Mutations in a minibinder against the PH domain of human Rho GTPase-activating protein 9

Target sequence: EVEKSGLLNMTKIAQGGRKLRKNWGPSWVVLTGNSLVFYREPPPTAPSSGWGPAGSRPESSVDLRGAALAHGRHLSSRRNVLHIRTIPGHEFLLQSDHETELRAWHRALRTVIE

Starting binder sequence: MILVKRLRARIPKEKEDELEAIAKRFAKENGVEVDLEYDNDSDGLVIITIRTDDGDEEELERLFKEFKKKVEKLKQ

Folding the sequences together gives this model.
Amino acid sequence: EVEKSGLLNMTKIAQGGRKLRKNWGPSWVVLTGNSLVFYREPPPTAPSSGWGPAGSRPESSVDLRGAALAHGRHLSSRRNVLHIRTIPGHEFLLQSDHETELRAWHRALRTVIE
Amino acid sequence: MILVKRLRARIPKEKEDELEAIAKRFAKENGVEVDLEYDNDSDGLVIITIRTDDGDEEELERLFKEFKKKVEKLKQ
Repeated sequence: EVEKSGLLNMTKIAQGGRKLRKNWGPSWVVLTGNSLVFYREPPPTAPSSGWGPAGSRPESSVDLRGAALAHGRHLSSRRNVLHIRTIPGHEFLLQSDHETELRAWHRALRTVIE
Repeated sequence: MILVKRLRARIPKEKEDELEAIAKRFAKENGVEVDLEYDNDSDGLVIITIRTDDGDEEELERLFKEFKKKVEKLKQ
């Protein structure tokens, strides 16, 4: 069951505890169950059945059980940033130019993680 | 106190690895953080942030100017 989905700016910053180069890009992000799923492209104007963009595979997904969630202050030059660190040490920043949208994502993620 | 200086630079893709090495060495040598943020949609644009938790503004300004010189040299 999808709790929230939408377009966000995303960059990975660590993989298994190993620091990664920050490379921001848009991602269609789907919060479902205890998982956050990332798609390369947003859905077309005429949505298809199922989650995510029609006919595409998710680019990646992460398990949020036991994850840490915080504001990403000082982790980026961008405004309105969330930082997620998963148990295996995968870390992401999620960002929106729209403060209210990011606050809504913060609430949804908090609900799933807590 | 956290102090930051930022610059925007257009870096050829083939020079990104060298920029990463310069930033890492500069950070280690000077006890500062140097953060690089690329953007898939901005042809070669990098946002460079130099940050210190305990520096003073004059020292950060000196380091920032020094780093800018290294970036300009890289682009040649």

All structures were computed, and each change in binding reflects a model's assessment of the predicted interface rather than a measurement.

Round 1. Mutating glutamate 20 to proline, leucine 36 to isoleucine and arginine 51 to lysine was predicted to impair binding severely. No reliable complex was found. In the binder's first helix, Glu20 had formed a salt bridge with target Arg21, while strand residues Leu36 and Arg51 had only grazed the target. Proline removes the charge and disrupts helices, making it the likeliest cause.

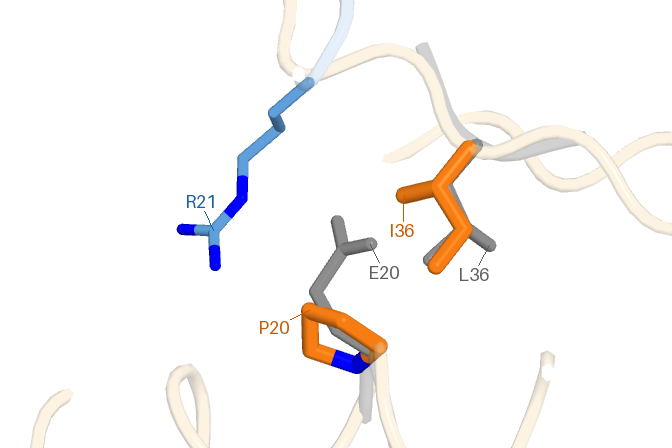
Glutamate 20 to proline and leucine 36 to isoleucine, overlaid on the parent pose near target Arg21, with old side chains gray, new ones orange and target residues blue. Each close-up shows one of several predicted models, with close polar atoms joined by dashes; some don't hold up in repeat predictions, and the text doesn't count them.

Round 2. It seemed from the prediction that glutamate 16 to arginine, glutamate 37 to asparagine and asparagine 40 to glutamine were together highly unfavorable to binding. The binder could not be placed with confidence. Its helical Glu16 had paired with target Arg21, which arginine would repel. Glu37, in its second strand, had hydrogen-bonded to target Trp24, Ser76 and Ser77, and loop residue Asn40 to target Asn23 and Trp24. Any of these changes could have been responsible.

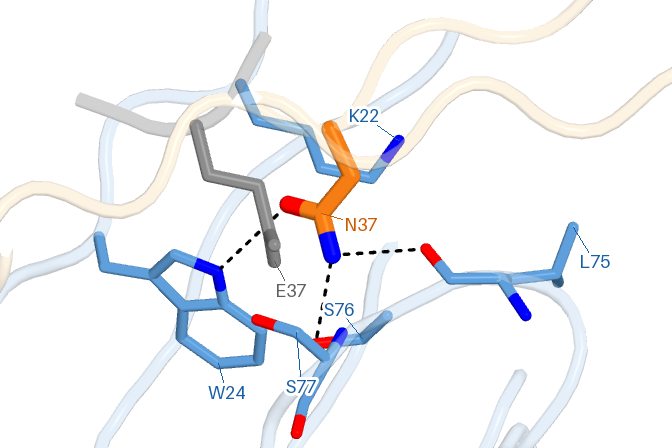
Glutamate 37 to asparagine, with target Lys22, Trp24, Leu75, Ser76 and Ser77.

Round 3. Arginine 6 to lysine, aspartate 17 to asparagine and glutamate 37 to aspartate were examined. Predicted binding was greatly diminished, with no dependable pose. Binder Arg6, in the first strand, had rested against target Ser77, and helical Asp17 had formed a salt bridge with target Arg21 that neutral asparagine cannot make. Aspartate at 37 retained the charge but may have been too short to reach Glu37's partners.

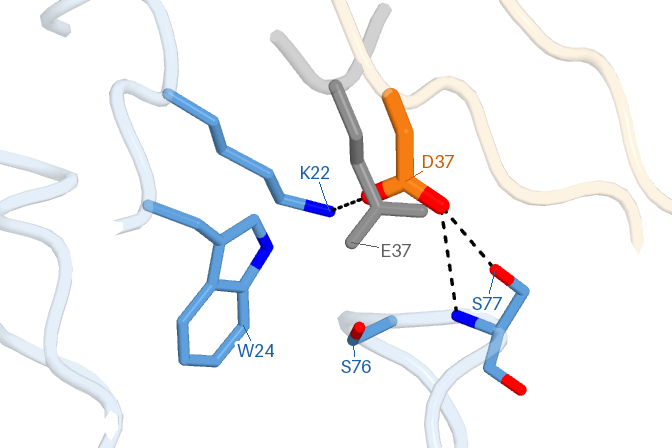
Glutamate 37 to aspartate, with target Lys22, Trp24, Ser76 and Ser77.

Round 4. Glutamate 20 to proline, glutamate 37 to alanine and isoleucine 47 to valine were expected to weaken binding greatly. The model found no convincing complex. Proline again interrupted the binder's helix, and alanine lacks Glu37's hydrogen-bonding carboxylate. Ile47, in the third strand, had only brushed target Ser77 and seemed less likely to matter.

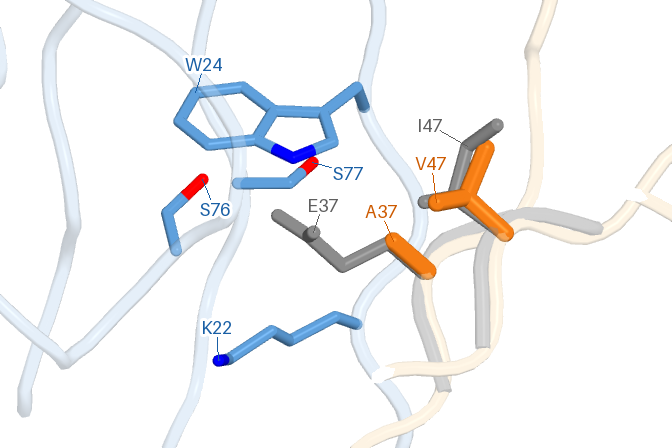
Glutamate 37 to alanine and isoleucine 47 to valine, overlaid on the parent pose with target Lys22, Trp24, Ser76 and Ser77.

Round 5. Glutamate 20 to aspartate appeared to favor binding in the model, and the variant became the parent sequence. Binder Glu20 had both packed against target Arg21 and formed a salt bridge with it; Asp20 kept only the salt bridge. A shorter, less flexible side chain may pay less to hold that pairing, although the contacts alone did not explain the gain.

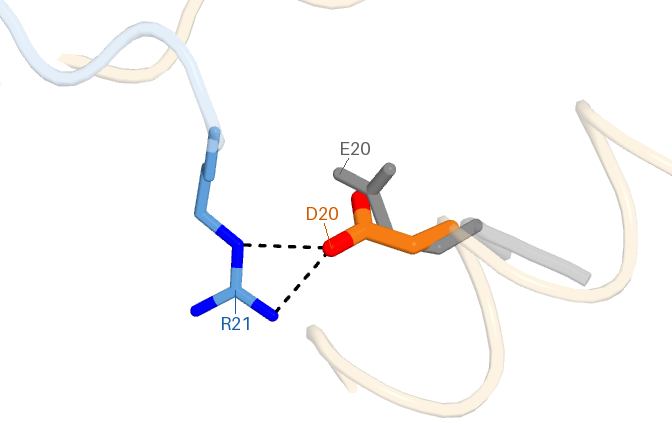
Glutamate 20 to aspartate, with target Arg21.

Round 6. Aspartate 41 to proline was tested next. Predicted binding was reduced, and the mutation was dropped. Binder loop residue Asp41 had lain against target Pro26, whereas proline made no lasting contact. Binder Ile2 gained packing against target His74, but Tyr38 lost its packing against target Asn23, and Asn40 lost a hydrogen bond to it. Proline's constrained backbone may have shifted the neighboring residues.

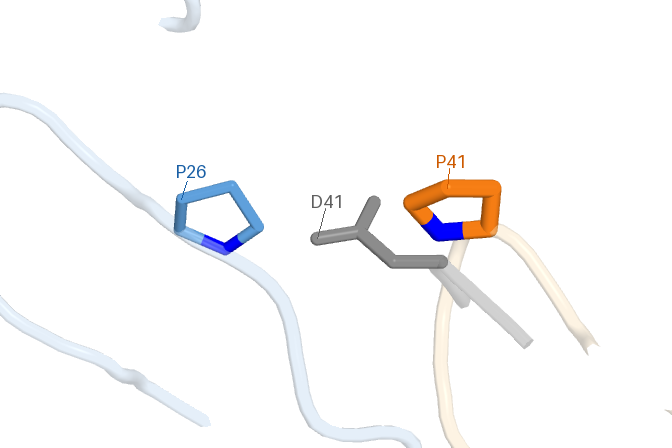
Aspartate 41 to proline, with target Pro26.

Round 7. Aspartate 35 to alanine, tyrosine 38 to phenylalanine and aspartate 39 to serine, all in the binder's second strand, were predicted to impair binding. Ala35 lost the packing and salt bridge with target Lys22, Ser39 lost the salt bridge with target Arg78, and a hydrogen bond from binder Asn40 to target Asn23 gave way to packing. Phe38 preserved tyrosine's packing against target Arg21 and Asn23 and its backbone hydrogen bonds with Lys22 and Trp24. The missing charges were therefore the more plausible cause.

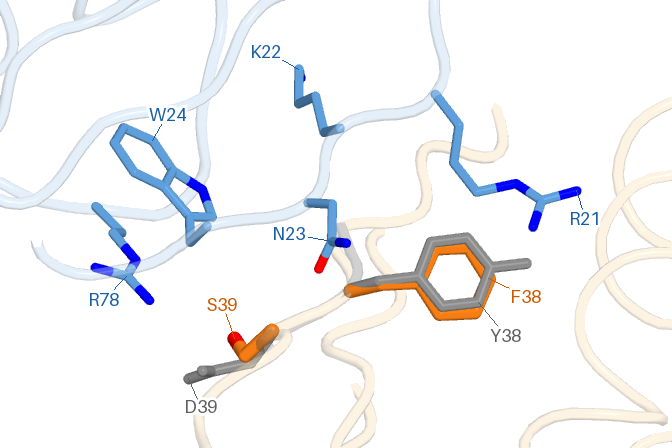
Tyrosine 38 to phenylalanine and aspartate 39 to serine, with target Arg21, Lys22, Asn23, Trp24 and Arg78.

Round 8. In the parent sequence, glutamate 16 to alanine, aspartate 35 to threonine and aspartate 41 to tyrosine seemed strongly unfavorable to predicted binding. Binder Ala16 and Thr35 merely skimmed target Arg21 and Lys22, respectively, where salt bridges had been. Tyr41 still packed against target Pro26. Removing acids from a basic surface could explain the decline, though a cost from the bulky tyrosine was not excluded.

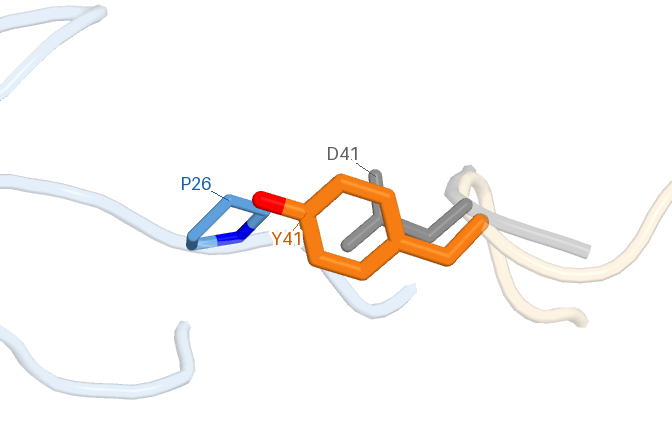
Aspartate 41 to tyrosine, with target Pro26.

Round 9. Aspartate 20 to glutamate, glutamate 37 to serine and tyrosine 38 to glutamine were examined together. Modelled binding fell sharply, and no reliable pose remained. Beyond reversing the round 5 mutation, the variant shortened the binder's hydrogen-bonding side chain at 37 and removed the ring lying against target Arg21 and Asn23. Their separate costs were not resolved.

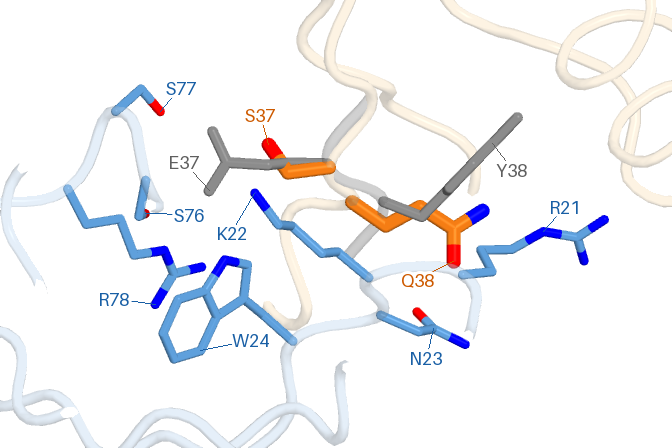
Glutamate 37 to serine and tyrosine 38 to glutamine, overlaid on the parent pose with target Arg21 through Trp24 and Ser76 through Arg78.

Round 10. Arginine 6 to lysine, aspartate 35 to glycine and glutamate 37 to arginine were expected to damage binding badly. The prediction gave no trustworthy complex. Glycine removed the binder acid paired with target Lys22 and may have loosened the strand. Arginine at 37 brought a positive charge toward that same lysine and could not accept Glu37's hydrogen bonds.

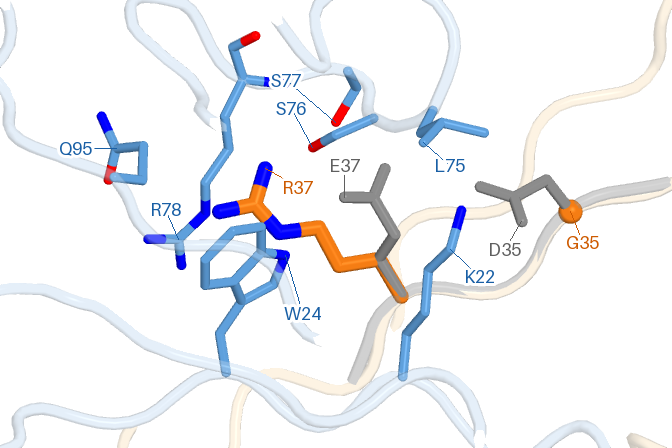
Glutamate 37 to arginine and aspartate 35 to glycine, overlaid on the parent pose with target Lys22, Trp24, Leu75 through Arg78 and Gln95.

Round 11. Arginine 8 to glutamate seemed inconsequential for predicted binding and was not retained. Neither side chain at this position in the binder's first strand made steady contact with the target, which presumably explained why charge reversal mattered so little.

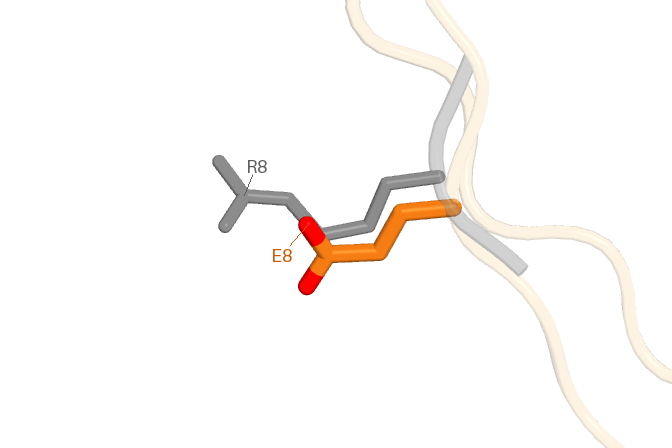
Arginine 8 to glutamate, with no target residue near enough to be drawn.

Round 12. Arginine 6 to isoleucine, glutamate 16 to valine and tyrosine 38 to phenylalanine were evaluated. Predicted binding was diminished. Binder Ile6 lost contact with target Ser77, and Val16 replaced the salt bridge to target Arg21 with packing; valine is also poorly suited to helices. Phe38 again kept tyrosine's contacts, but no single cause could be assigned.

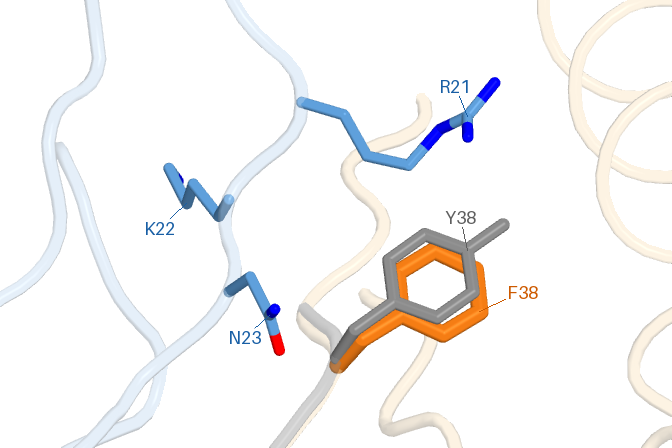
Tyrosine 38 to phenylalanine, with target Arg21, Lys22 and Asn23.

Round 13. Arginine 10 to tyrosine, glutamate 14 to alanine and aspartate 41 to valine were predicted to improve binding, and all three entered the parent sequence. Binder positions 10, in the first strand, and 14, in the first helix, had no steady target contact before or after. Val41 packed against target Pro26, as aspartate had. A small nonpolar side chain may suit that ring better, but the mutation was not tested alone.

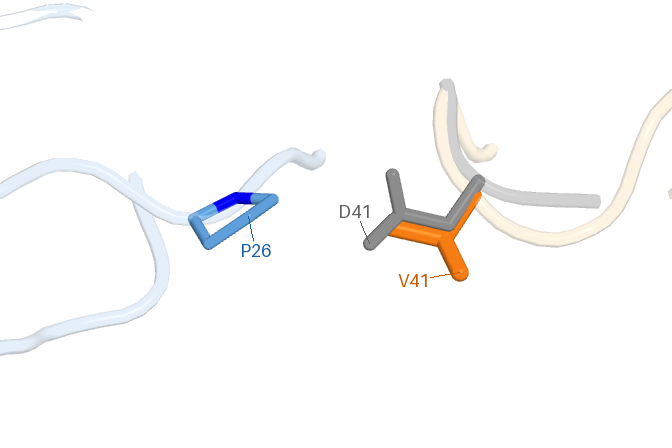
Aspartate 41 to valine, with target Pro26.

Round 14. Glutamate 16 to alanine, aspartate 43 to lysine and isoleucine 47 to valine appeared favorable to modelled binding and were carried forward. Binder Ala16 gave up the salt bridge to target Arg21, loop position 43 stayed clear of the target, and Val47 grazed target Ser77 as isoleucine had. These contacts did not explain the gain. Glu16 was evidently dispensable here, perhaps because Asp17 and Asp20 still engaged Arg21, suggesting that the other mutations weighed more in round 8.

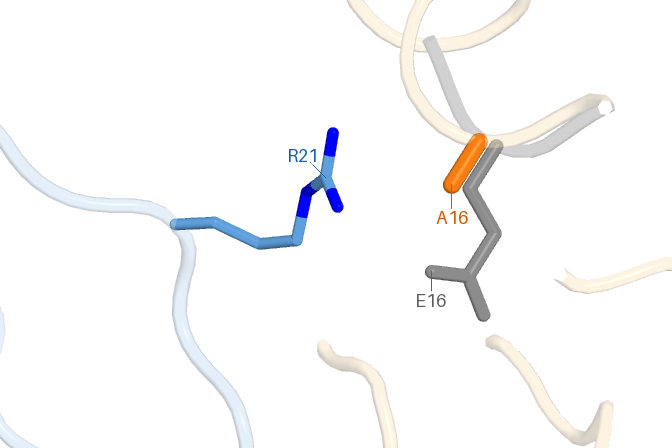
Glutamate 16 to alanine, with target Arg21.

Round 15. Arginine 6 to isoleucine, lysine 13 to proline and glutamate 18 to arginine were examined. Predicted binding was essentially unaffected, and the parent sequence was kept. Binder Ile6 made only a glancing contact with target Ser77, helical positions 13 and 18 remained off the interface, and Asn40 lost a hydrogen bond to target Asn23. Neither that bond nor Arg6's packing appeared essential in this combination.

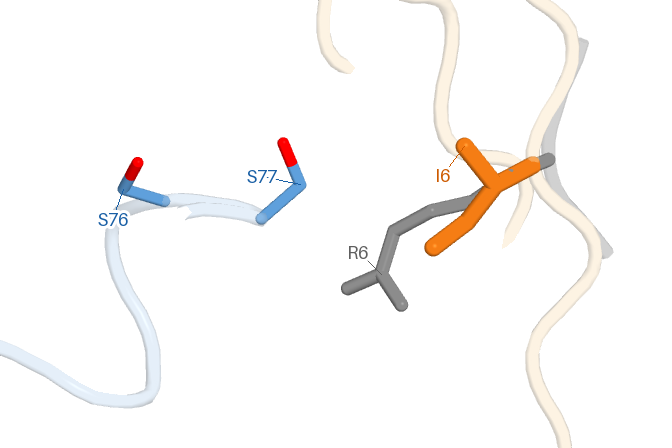
Arginine 6 to isoleucine, with target Ser76 and Ser77.

Round 16. Glutamate 37 to threonine was predicted to impair binding severely, leaving no credible pose. Binder Glu37 had packed against target Lys22 and Ser76 and hydrogen-bonded to Trp24, Ser76 and Ser77, including the Ser77 backbone. Threonine suits strands but is short and neutral. This single mutation, consistent with every earlier replacement at 37, suggested that the site needed a carboxylate with glutamate's reach.

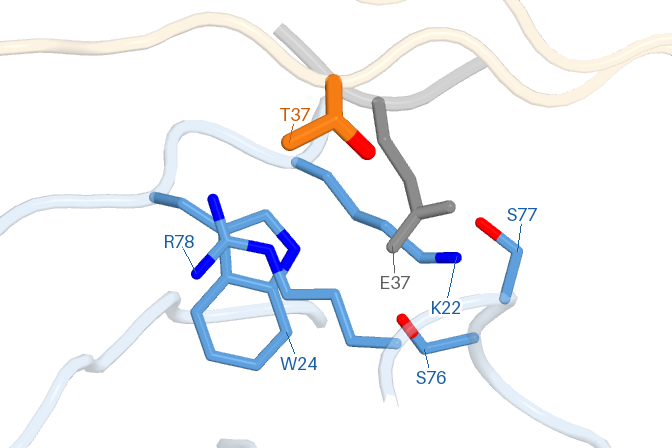
Glutamate 37 to threonine, with target Lys22, Trp24, Ser76, Ser77 and Arg78.

Round 17. Lysine 65 to glutamate seemed immaterial to predicted binding and was not adopted. This position in the binder's second helix made no lasting target contact with either charge.

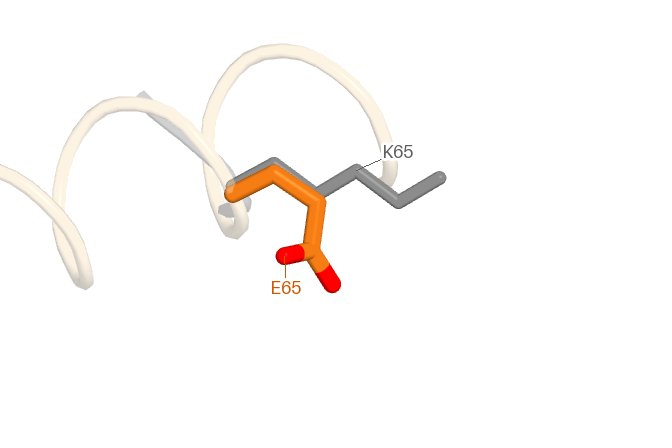
Lysine 65 to glutamate, with no target residue close enough to be shown.

The best design combined the mutations from rounds 5, 13 and 14. Its interface was modelled with confidence, and its predicted binding far exceeded that of the starting binder.

Final binder sequence: MILVKRLRAYIPKAKADELDAIAKRFAKENGVEVDLEYDNVSKGLVVITIRTDDGDEEELERLFKEFKKKVEKLKQ

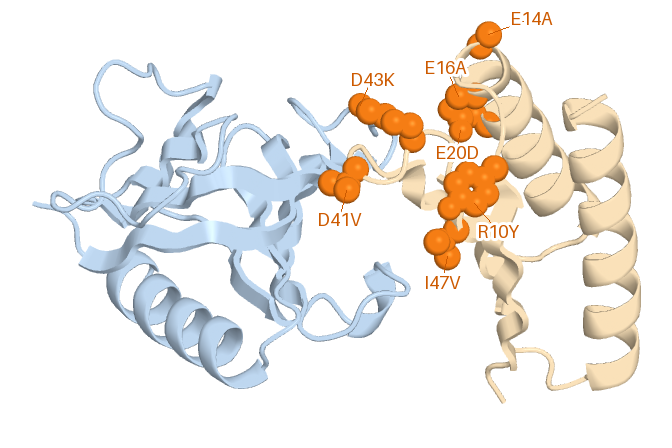
The final complex, with the target pale blue, the binder pale orange and side chains that differ from the start as orange spheres.

Overall, the predictions favored a binder whose second strand and following loop paired with the backbone of target Lys22 and Trp24, through Tyr38 and Asn40. Glutamate at binder position 37, reaching target Trp24, Ser76 and Ser77, was the clearest requirement. Acidic side chains complemented the target's basic surface: Asp17 and Asp20 at Arg21, Asp35 at Lys22 and Asp39 at Arg78. Of these, only the preference for aspartate over glutamate at 20 was tested alone. An aromatic ring at 38 packed against target Arg21 and Asn23, and valine at 41 was compatible with target Pro26, while binder positions 8 and 65 tolerated charge reversal. The predictions argued against replacing Glu37 or placing proline at 41 and, from combined mutations only, against proline at 20 or removing the acids at 17, 35 and 39.